User: The target is a monooxygenase: MSATAANVYIALQNNDDTRPIIDAITEANPHAVVSQFPAMVKIDAPGHLTIVRELVAGKLGRDWDLQEIHLNLISLCGNIDEDEDAFTLRWNA

The starting minibinder is: SKIKITDKTIKGRKVRIAEITDEKNNQTIRLNLSKSGNSEYLKKYPGVARFYDDKNIILYIQKGGIVFQFYYEKEIISEKEFFEIIEKVLQ

The two are predicted to dock like this:
């Protein structure tokens, strides 16, 4: 990755409730690198990282609001761009 | 850097959020504190426990029967600033 594609990250609690969310994030972001820590998963991506509402809901088997991500969020880095369909971390162009 | 601490209620659960903005990066570093983050396997880390390497620091702090998780990257925020934020958040 070049100087224009600085990493963003999201760190989530790693438990039974978050496993489907983590799976959805990794599926939507094949360029991301997943790191395991005690009770935490960190997902790093060059340039951008997107959480897709419908994909998460599908993995959970229930409706899911993007705002619910904050209930399981430990930390993130990157500018947040959110609409009703997706939550995206990226740096400004 | 600028530190802003807010409390929110999401789906009936309290979340404390610390946002850190660095002029260089014009980014938000977000640290979340929620009682809902506790689990049975986190309870095996009584008191203060650490996991770290040359880049990553994770802290597990038990207070009032609740285990709180904190994470930072060493390149984004100094250790001093990080602990100052943790002290404010845990008050």
């Amino acid at each position: 990755m070049s100087a224009t594609a600085a990493n963003v990250y999201i760190a989530l609690q790693n438990n039974d409730d978050t496993r489907p969310i983590i799976d959805a994030i990794t599926e939507a972001n094949p360029h991301a690198v997943v790191s395991q820590f005690p009770a935490m998963v960190k997902i790093d991506a060059p340039g951008h990282l997107t959480i897709v509402r419908e994909l998460v809901a599908g993995k959970l088997g229930r409706d899911w609001d993007l705002q619910e991500i904050h209930l399981n969020l430990i930390s993130l880095c990157g500018n947040i761009d959110e609409d009703e369909d997706a939550f995206t971390l990226r740096w400004n162009a | 850097s600028k530190i802003k601490i807010t409390d929110k209620t999401i789906k009936g659960r309290k979340v404390r959020i610390a946002e850190i903005t660095d002029e260089k990066n014009n980014q938000t570093i977000r640290l979340n504190l929620s009682k809902s983050g506790n689990s049975e396997y986190l309870k095996k880390y009584p008191g203060v426990a650490r996991f770290y390497d040359d880049k990553n620091i994770i802290l597990y702090i038990q207070k009032g029967g609740i285990v709180f998780q904190f994470y930072y990257e060493k390149e984004i925020i100094s250790e001093k600033e990080f602990f100052e934020i943790i002290e404010k958040v845990l008050q």

All structures and binding outcomes here are computed predictions, untested by experiment.

Binder Lys11 touches target Glu68 and Leu71, while Phe70 grazes target Ile74. Hypothetically, would p.Lys11Gly + p.Phe70Tyr make binding worse or better?

Advisor: Neither, by prediction, so the starting design remains the current lead. Gly11 gives up both contacts and Tyr70 still only grazes, suggesting that the lysine is dispensable.

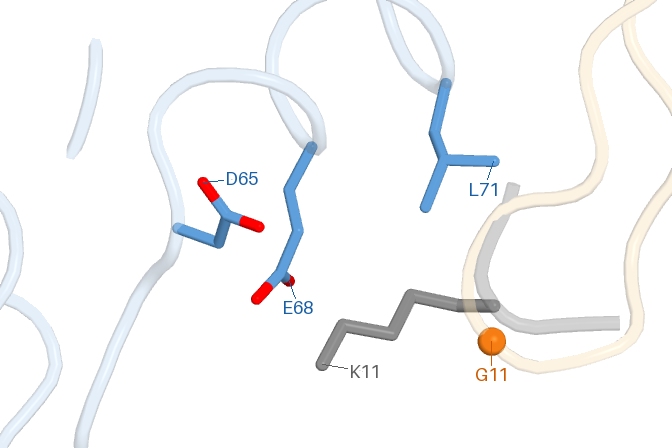
Binder p.Lys11Gly near target Glu68 and Leu71, with the old residue gray, the new orange and the target blue. The close-ups each come from a single predicted structure, whose polar contacts are dashed; the text goes by what most predictions agree on, which may be fewer bonds.

User: Binder Asn25 has no steady contact; Asn32 touches target Leu73 and hydrogen-bonds to the backbones of His70 and Ile74. Does p.Asn25Tyr + p.Asn32Met outperform the current lead?

Advisor: No, it is predicted to underperform. Met32 keeps only the Leu73 contact. Methionine cannot donate the amide's hydrogen bond, which may loosen the neighboring backbone pairing.

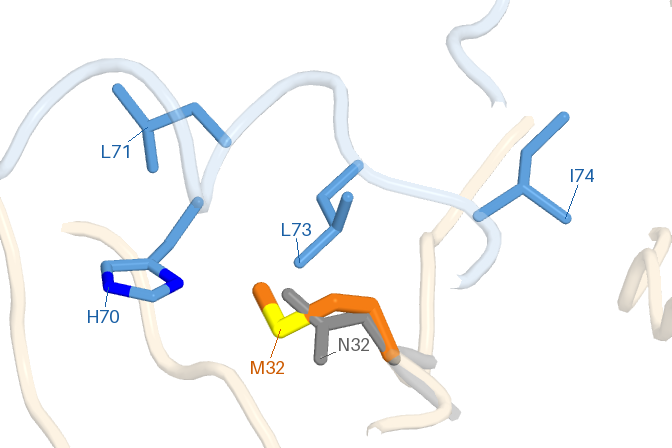
Binder p.Asn32Met near target His70, Leu73 and Ile74.

User: Binder Tyr71 lies against target Tyr9, Met40, Lys42 and Ser75, hydrogen-bonding to Lys42. Binder Tyr41 brushes target Ala39, and binder Ile77 has no steady partner. What does p.Tyr41Leu + p.Tyr71Phe + p.Ile77Leu do for engagement?

Advisor: Predicted engagement strengthens, making this the current lead. Phe71 loses the Lys42 hydrogen bond but adds target Ala11 and a backbone hydrogen bond with Ser75, while binder Gln69 bonds to target Gln13. Neither leucine adds contacts. This partly hydrophobic patch may prefer a ring without a hydroxyl, though that change is not isolated.

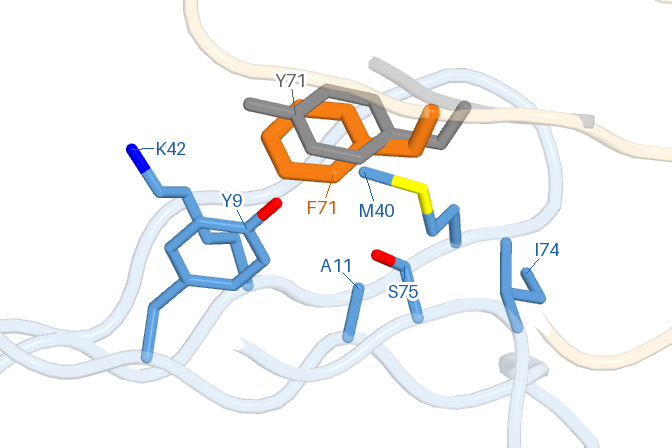
Binder p.Tyr71Phe near target Tyr9, Ala11, Met40 and Lys42.

User: Binder Val15 skims target His70 and Leu71. Binder Gln69 touches target Ile74 and hydrogen-bonds to Gln13 and the Ala39 backbone. With p.Val15Gln + p.Gln69His, is the complex more or less stable?

Advisor: Less stable, as modelled. Gln15 meets target Leu71, and His69 meets target Met40 and Ile74 but loses both hydrogen bonds. The ring probably cannot bridge those partners as glutamine does.

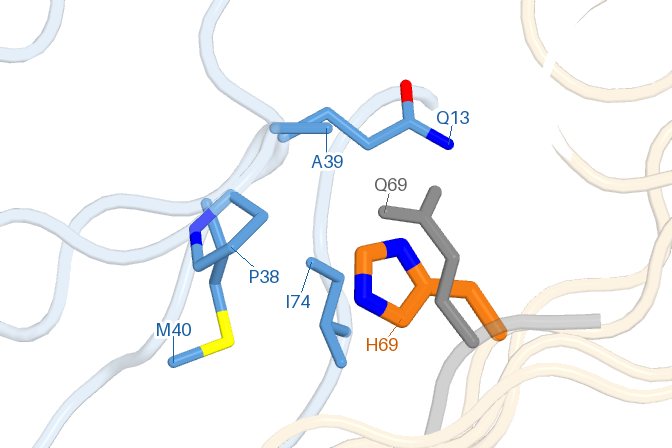
Binder p.Gln69His near target Gln13, Ala39 and Met40.

User: Binder Phe71 nestles among target Tyr9, Ala11, Met40, Lys42 and Ser75. Would p.Phe71Trp make binding worse or better?

Advisor: Far worse, by prediction. Trp71 stops packing against Ala11 and Ser75, and binder Gln69 loses its bond to target Gln13. The indole seems too bulky for this site.

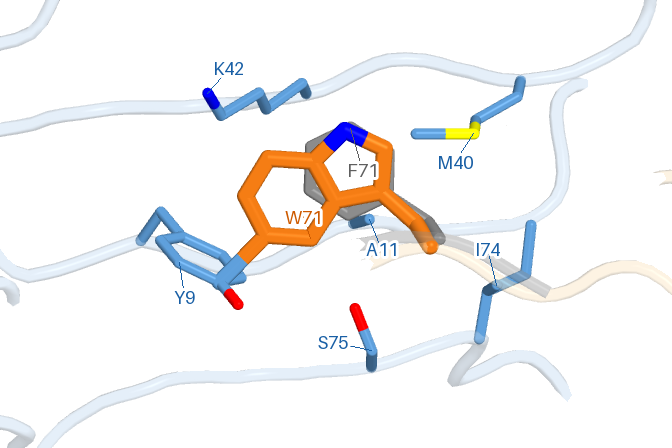
Binder p.Phe71Trp near target Tyr9, Ala11 and Met40.

User: Binder Gly37, in a loop, and Ser39, in a helix, lack steady target contacts. Does p.Gly37Asn + p.Ser39Lys outperform the current lead?

Advisor: Yes, it is predicted to, and it takes over. Neither new residue engages the target, so contacts do not explain the gain.

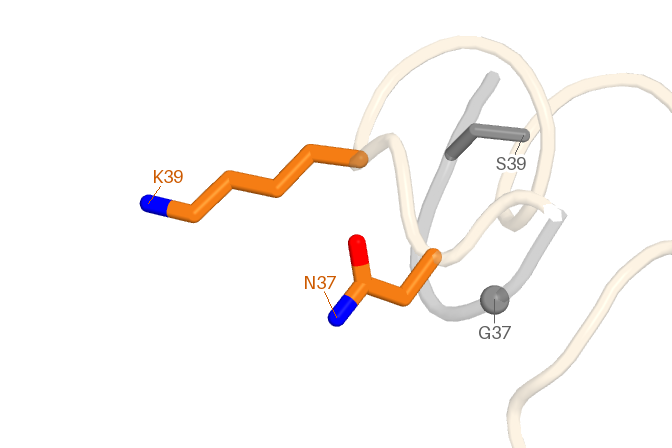
Binder p.Gly37Asn + p.Ser39Lys, with no target residue close enough to draw.

User: Binder Arg30 pairs backbones with target Leu76 and touches Ile80. Binder Gln69 retains its contacts, and Glu73 touches target Tyr9 and salt-bridges Lys42. Predict engagement for p.Arg30His + p.Gln69Lys + p.Glu73Gly.

Advisor: Much weaker engagement is expected. His30 preserves its contacts, Lys69 keeps its hydrogen bonds but leaves target Ile74, and Gly73 makes only a backbone bond with Tyr9. Losing the salt bridge and putting flexible glycine in a strand may both hurt.

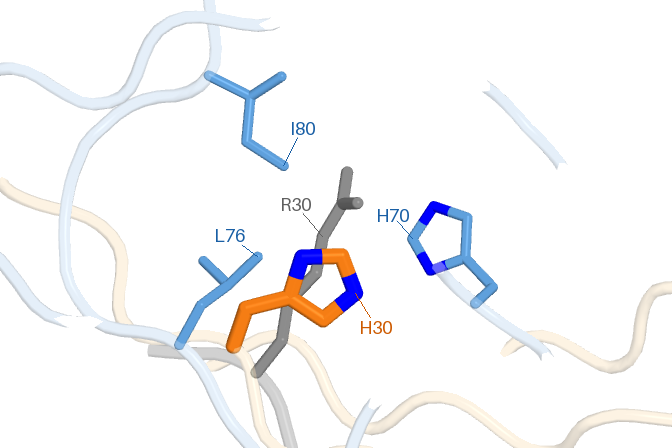
Binder p.Arg30His near target His70, Leu76 and Ile80.

User: Binder Asn26 grazes target Asn79 and Asn92. Binder Ser34 hydrogen-bonds to target Gln13 and touches Ile74. Would p.Asn26Phe + p.Ser34Thr leave the complex more or less stable?

Advisor: About equally stable in the model, so the current lead stays. Phe26 makes a backbone bond with Asn79. Thr34 trades the Gln13 bond for one to the target's Leu73 backbone, perhaps an even exchange.

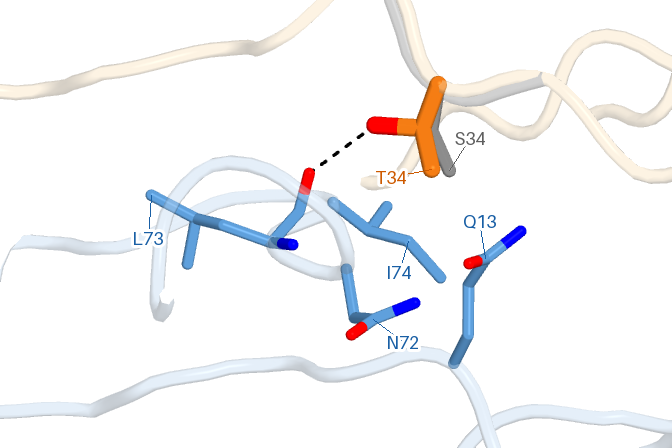
Binder p.Ser34Thr near target Gln13, Leu73 and Ile74.

User: Binder Ser34 has those same partners, while Asn56 touches target Phe37 and hydrogen-bonds to Lys42. Would p.Ser34Asn + p.Asn56Lys bind worse or better?

Advisor: Worse, by prediction. Asn34 switches to the backbones of target His70 and Leu73. Lys56 keeps Phe37 but loses the Lys42 bond, plausibly because it replaces an acceptor with a like charge.

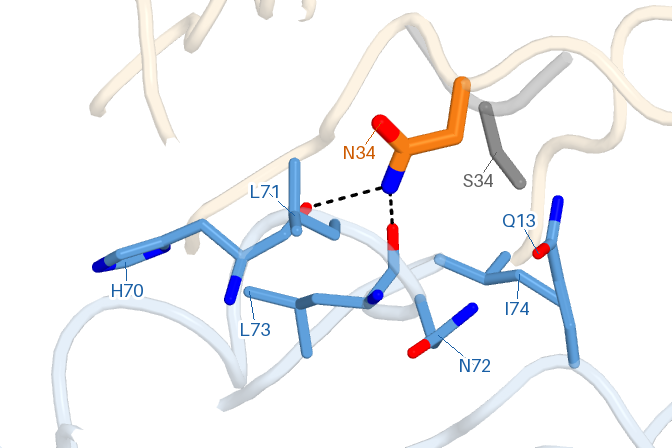
Binder p.Ser34Asn near target Gln13, His70 and Leu73.

User: Binder Asn26 skims target Asn79, Thr28 pairs backbones with target Gly78, and Lys35 makes a backbone bond with target Gln13. Does p.Asn26Tyr + p.Thr28Val + p.Lys35Ser outperform the current lead?

Advisor: No, they are predicted to perform alike, and nothing carries forward. All three new residues make only glancing contact, so the lost bonds appear nonessential.

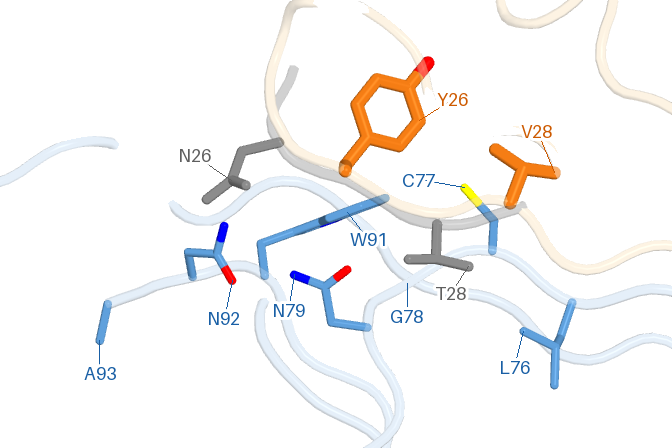
Binder p.Asn26Tyr + p.Thr28Val near target Gly78, Asn79 and Trp91.

User: Binder Gln27 touches target Trp91, Asp53 brushes target Phe37, and Phe71 fills the patch around target Met40. What follows for engagement from p.Gln27Asn + p.Asp53Pro + p.Phe71Trp?

Advisor: Predicted engagement weakens. Asn27 adds a bond to target Asn79, and Pro53 and Trp71 both reach Phe37, but binder Phe51 leaves target Pro38. Although tryptophan retains target Ala11 here, its bulk may again disturb the fit.

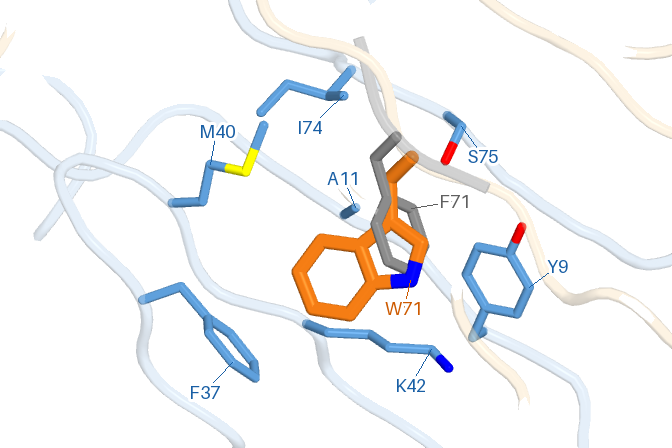
Binder p.Phe71Trp near target Ala11, Phe37 and Met40.

User: Binder Gln27 rests on target Trp91, and binder Ile66 has no steady partner. Is the complex more or less stable with p.Gln27Arg + p.Ile66Val?

Advisor: More stable, as computed, and this mutant becomes the current lead. Arg27 lies along target Cys77 and Gly78, Val66 stays out of contact, and binder Lys55 salt-bridges target Asp44. Arginine's reach may help, though the valine could contribute indirectly.

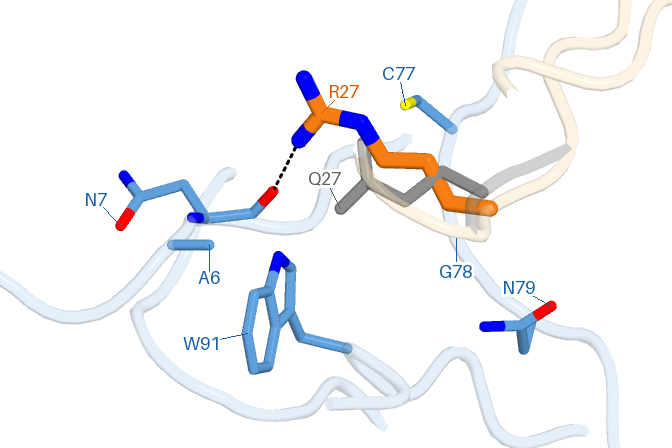
Binder p.Gln27Arg near target Cys77, Gly78 and Trp91.

User: With binder Arg27 on target Cys77 and Gly78, and binder Ser34 on target Gln13 and Ile74, would p.Arg27Gln + p.Ser34Asn bind worse or better?

Advisor: Worse, the prediction says. Gln27 returns to target Trp91, Asn34 bonds only to the target's Leu73 backbone, and the new salt bridge disappears. Either change could be responsible.

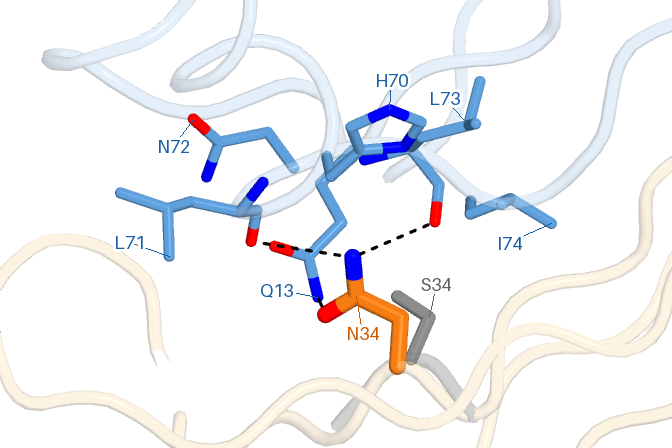
Binder p.Ser34Asn near target Gln13, Leu73 and Ile74.

User: Binder Phe71 and Glu73 both touch target Tyr9 and Lys42, with the ring also reaching Ala11. Does p.Phe71Pro + p.Glu73Asp outperform the current lead?

Advisor: No, it is expected to underperform. Pro71 loses Ala11, and Asp73 loses all steady contact, including the salt bridge. Proline likely suits the strand poorly, and aspartate may be too short.

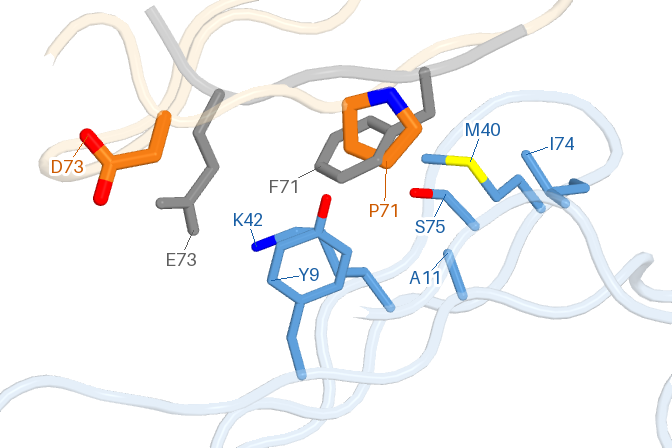
Binder p.Phe71Pro + p.Glu73Asp near target Tyr9, Ala11 and Lys42.

User: Binder Glu19, on the second strand, just reaches target Ile80. Predict engagement for p.Glu19Asp.

Advisor: Stronger engagement is predicted, giving a new current lead. Asp19 has no steady contact, but binder Arg30 leaves Ile80, hydrogen-bonds to target His70 and touches Leu73. The benefit may come indirectly from that shift.

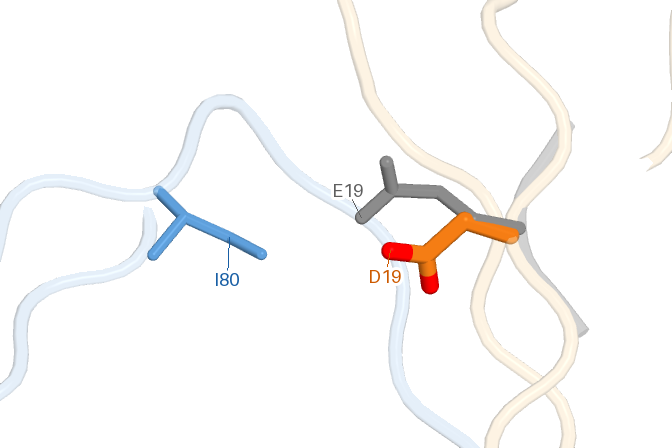
Binder p.Glu19Asp near target Ile80.

User: Binder Arg30 now bonds to target His70, Gln69 bridges target Gln13 and Ala39, and Ile76 touches target Tyr9 and Cys77. With p.Arg30Met + p.Gln69Thr + p.Ile76Met, is the complex more or less stable?

Advisor: Less stable in the model. Met30 keeps its backbone pairing but loses the His70 bond, Thr69 touches only target Ile74, and Met76 leaves Tyr9. The missing hydrogen bonds are a plausible cause.

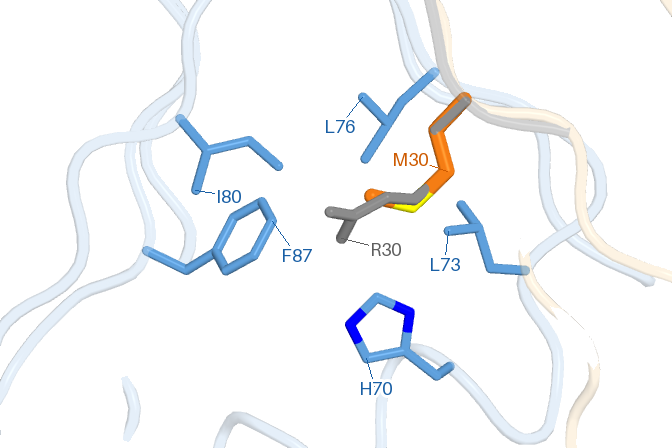
Binder p.Arg30Met near target His70, Leu73 and Leu76.

User: Which design is best overall?

Advisor: The one carrying p.Glu19Asp + p.Gln27Arg + p.Gly37Asn + p.Ser39Lys + p.Tyr41Leu + p.Ile66Val + p.Tyr71Phe + p.Ile77Leu, predicted to bind far better than the start: SKIKITDKTIKGRKVRIADITDEKNNRTIRLNLSKSNNKELLKKYPGVARFYDDKNIILYIQKGGVVFQFFYEKEILSEKEFFEIIEKVLQ

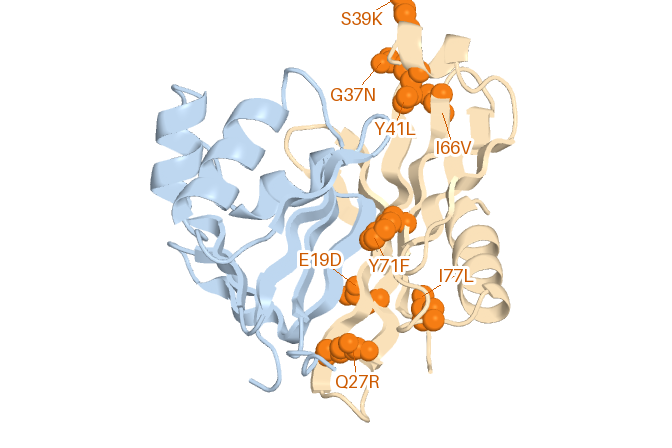
The final complex, with the target pale blue, the binder pale orange and changed side chains as orange spheres.

User: What does this target want from a binder?

Advisor: The predictions favor a strand that pairs binder positions 28, 30 and 32 with target Gly78, Leu76 and Ile74. Along it, they favor arginines at 27 and 30, asparagine at 32 and a small hydroxyl side chain at 34.

Elsewhere, they favor binder Phe71 against target Ala11 and Met40, binder Gln69 bridging target Gln13 and Ala39, and binder Asn56 and Glu73 meeting target Lys42.

The clearest thing to avoid in the binder is tryptophan at 71. Proline there, methionine at 32, asparagine at 34, lysine at 56, and replacing Gln69 or Glu73 also look unfavorable, though each appears only alongside other changes.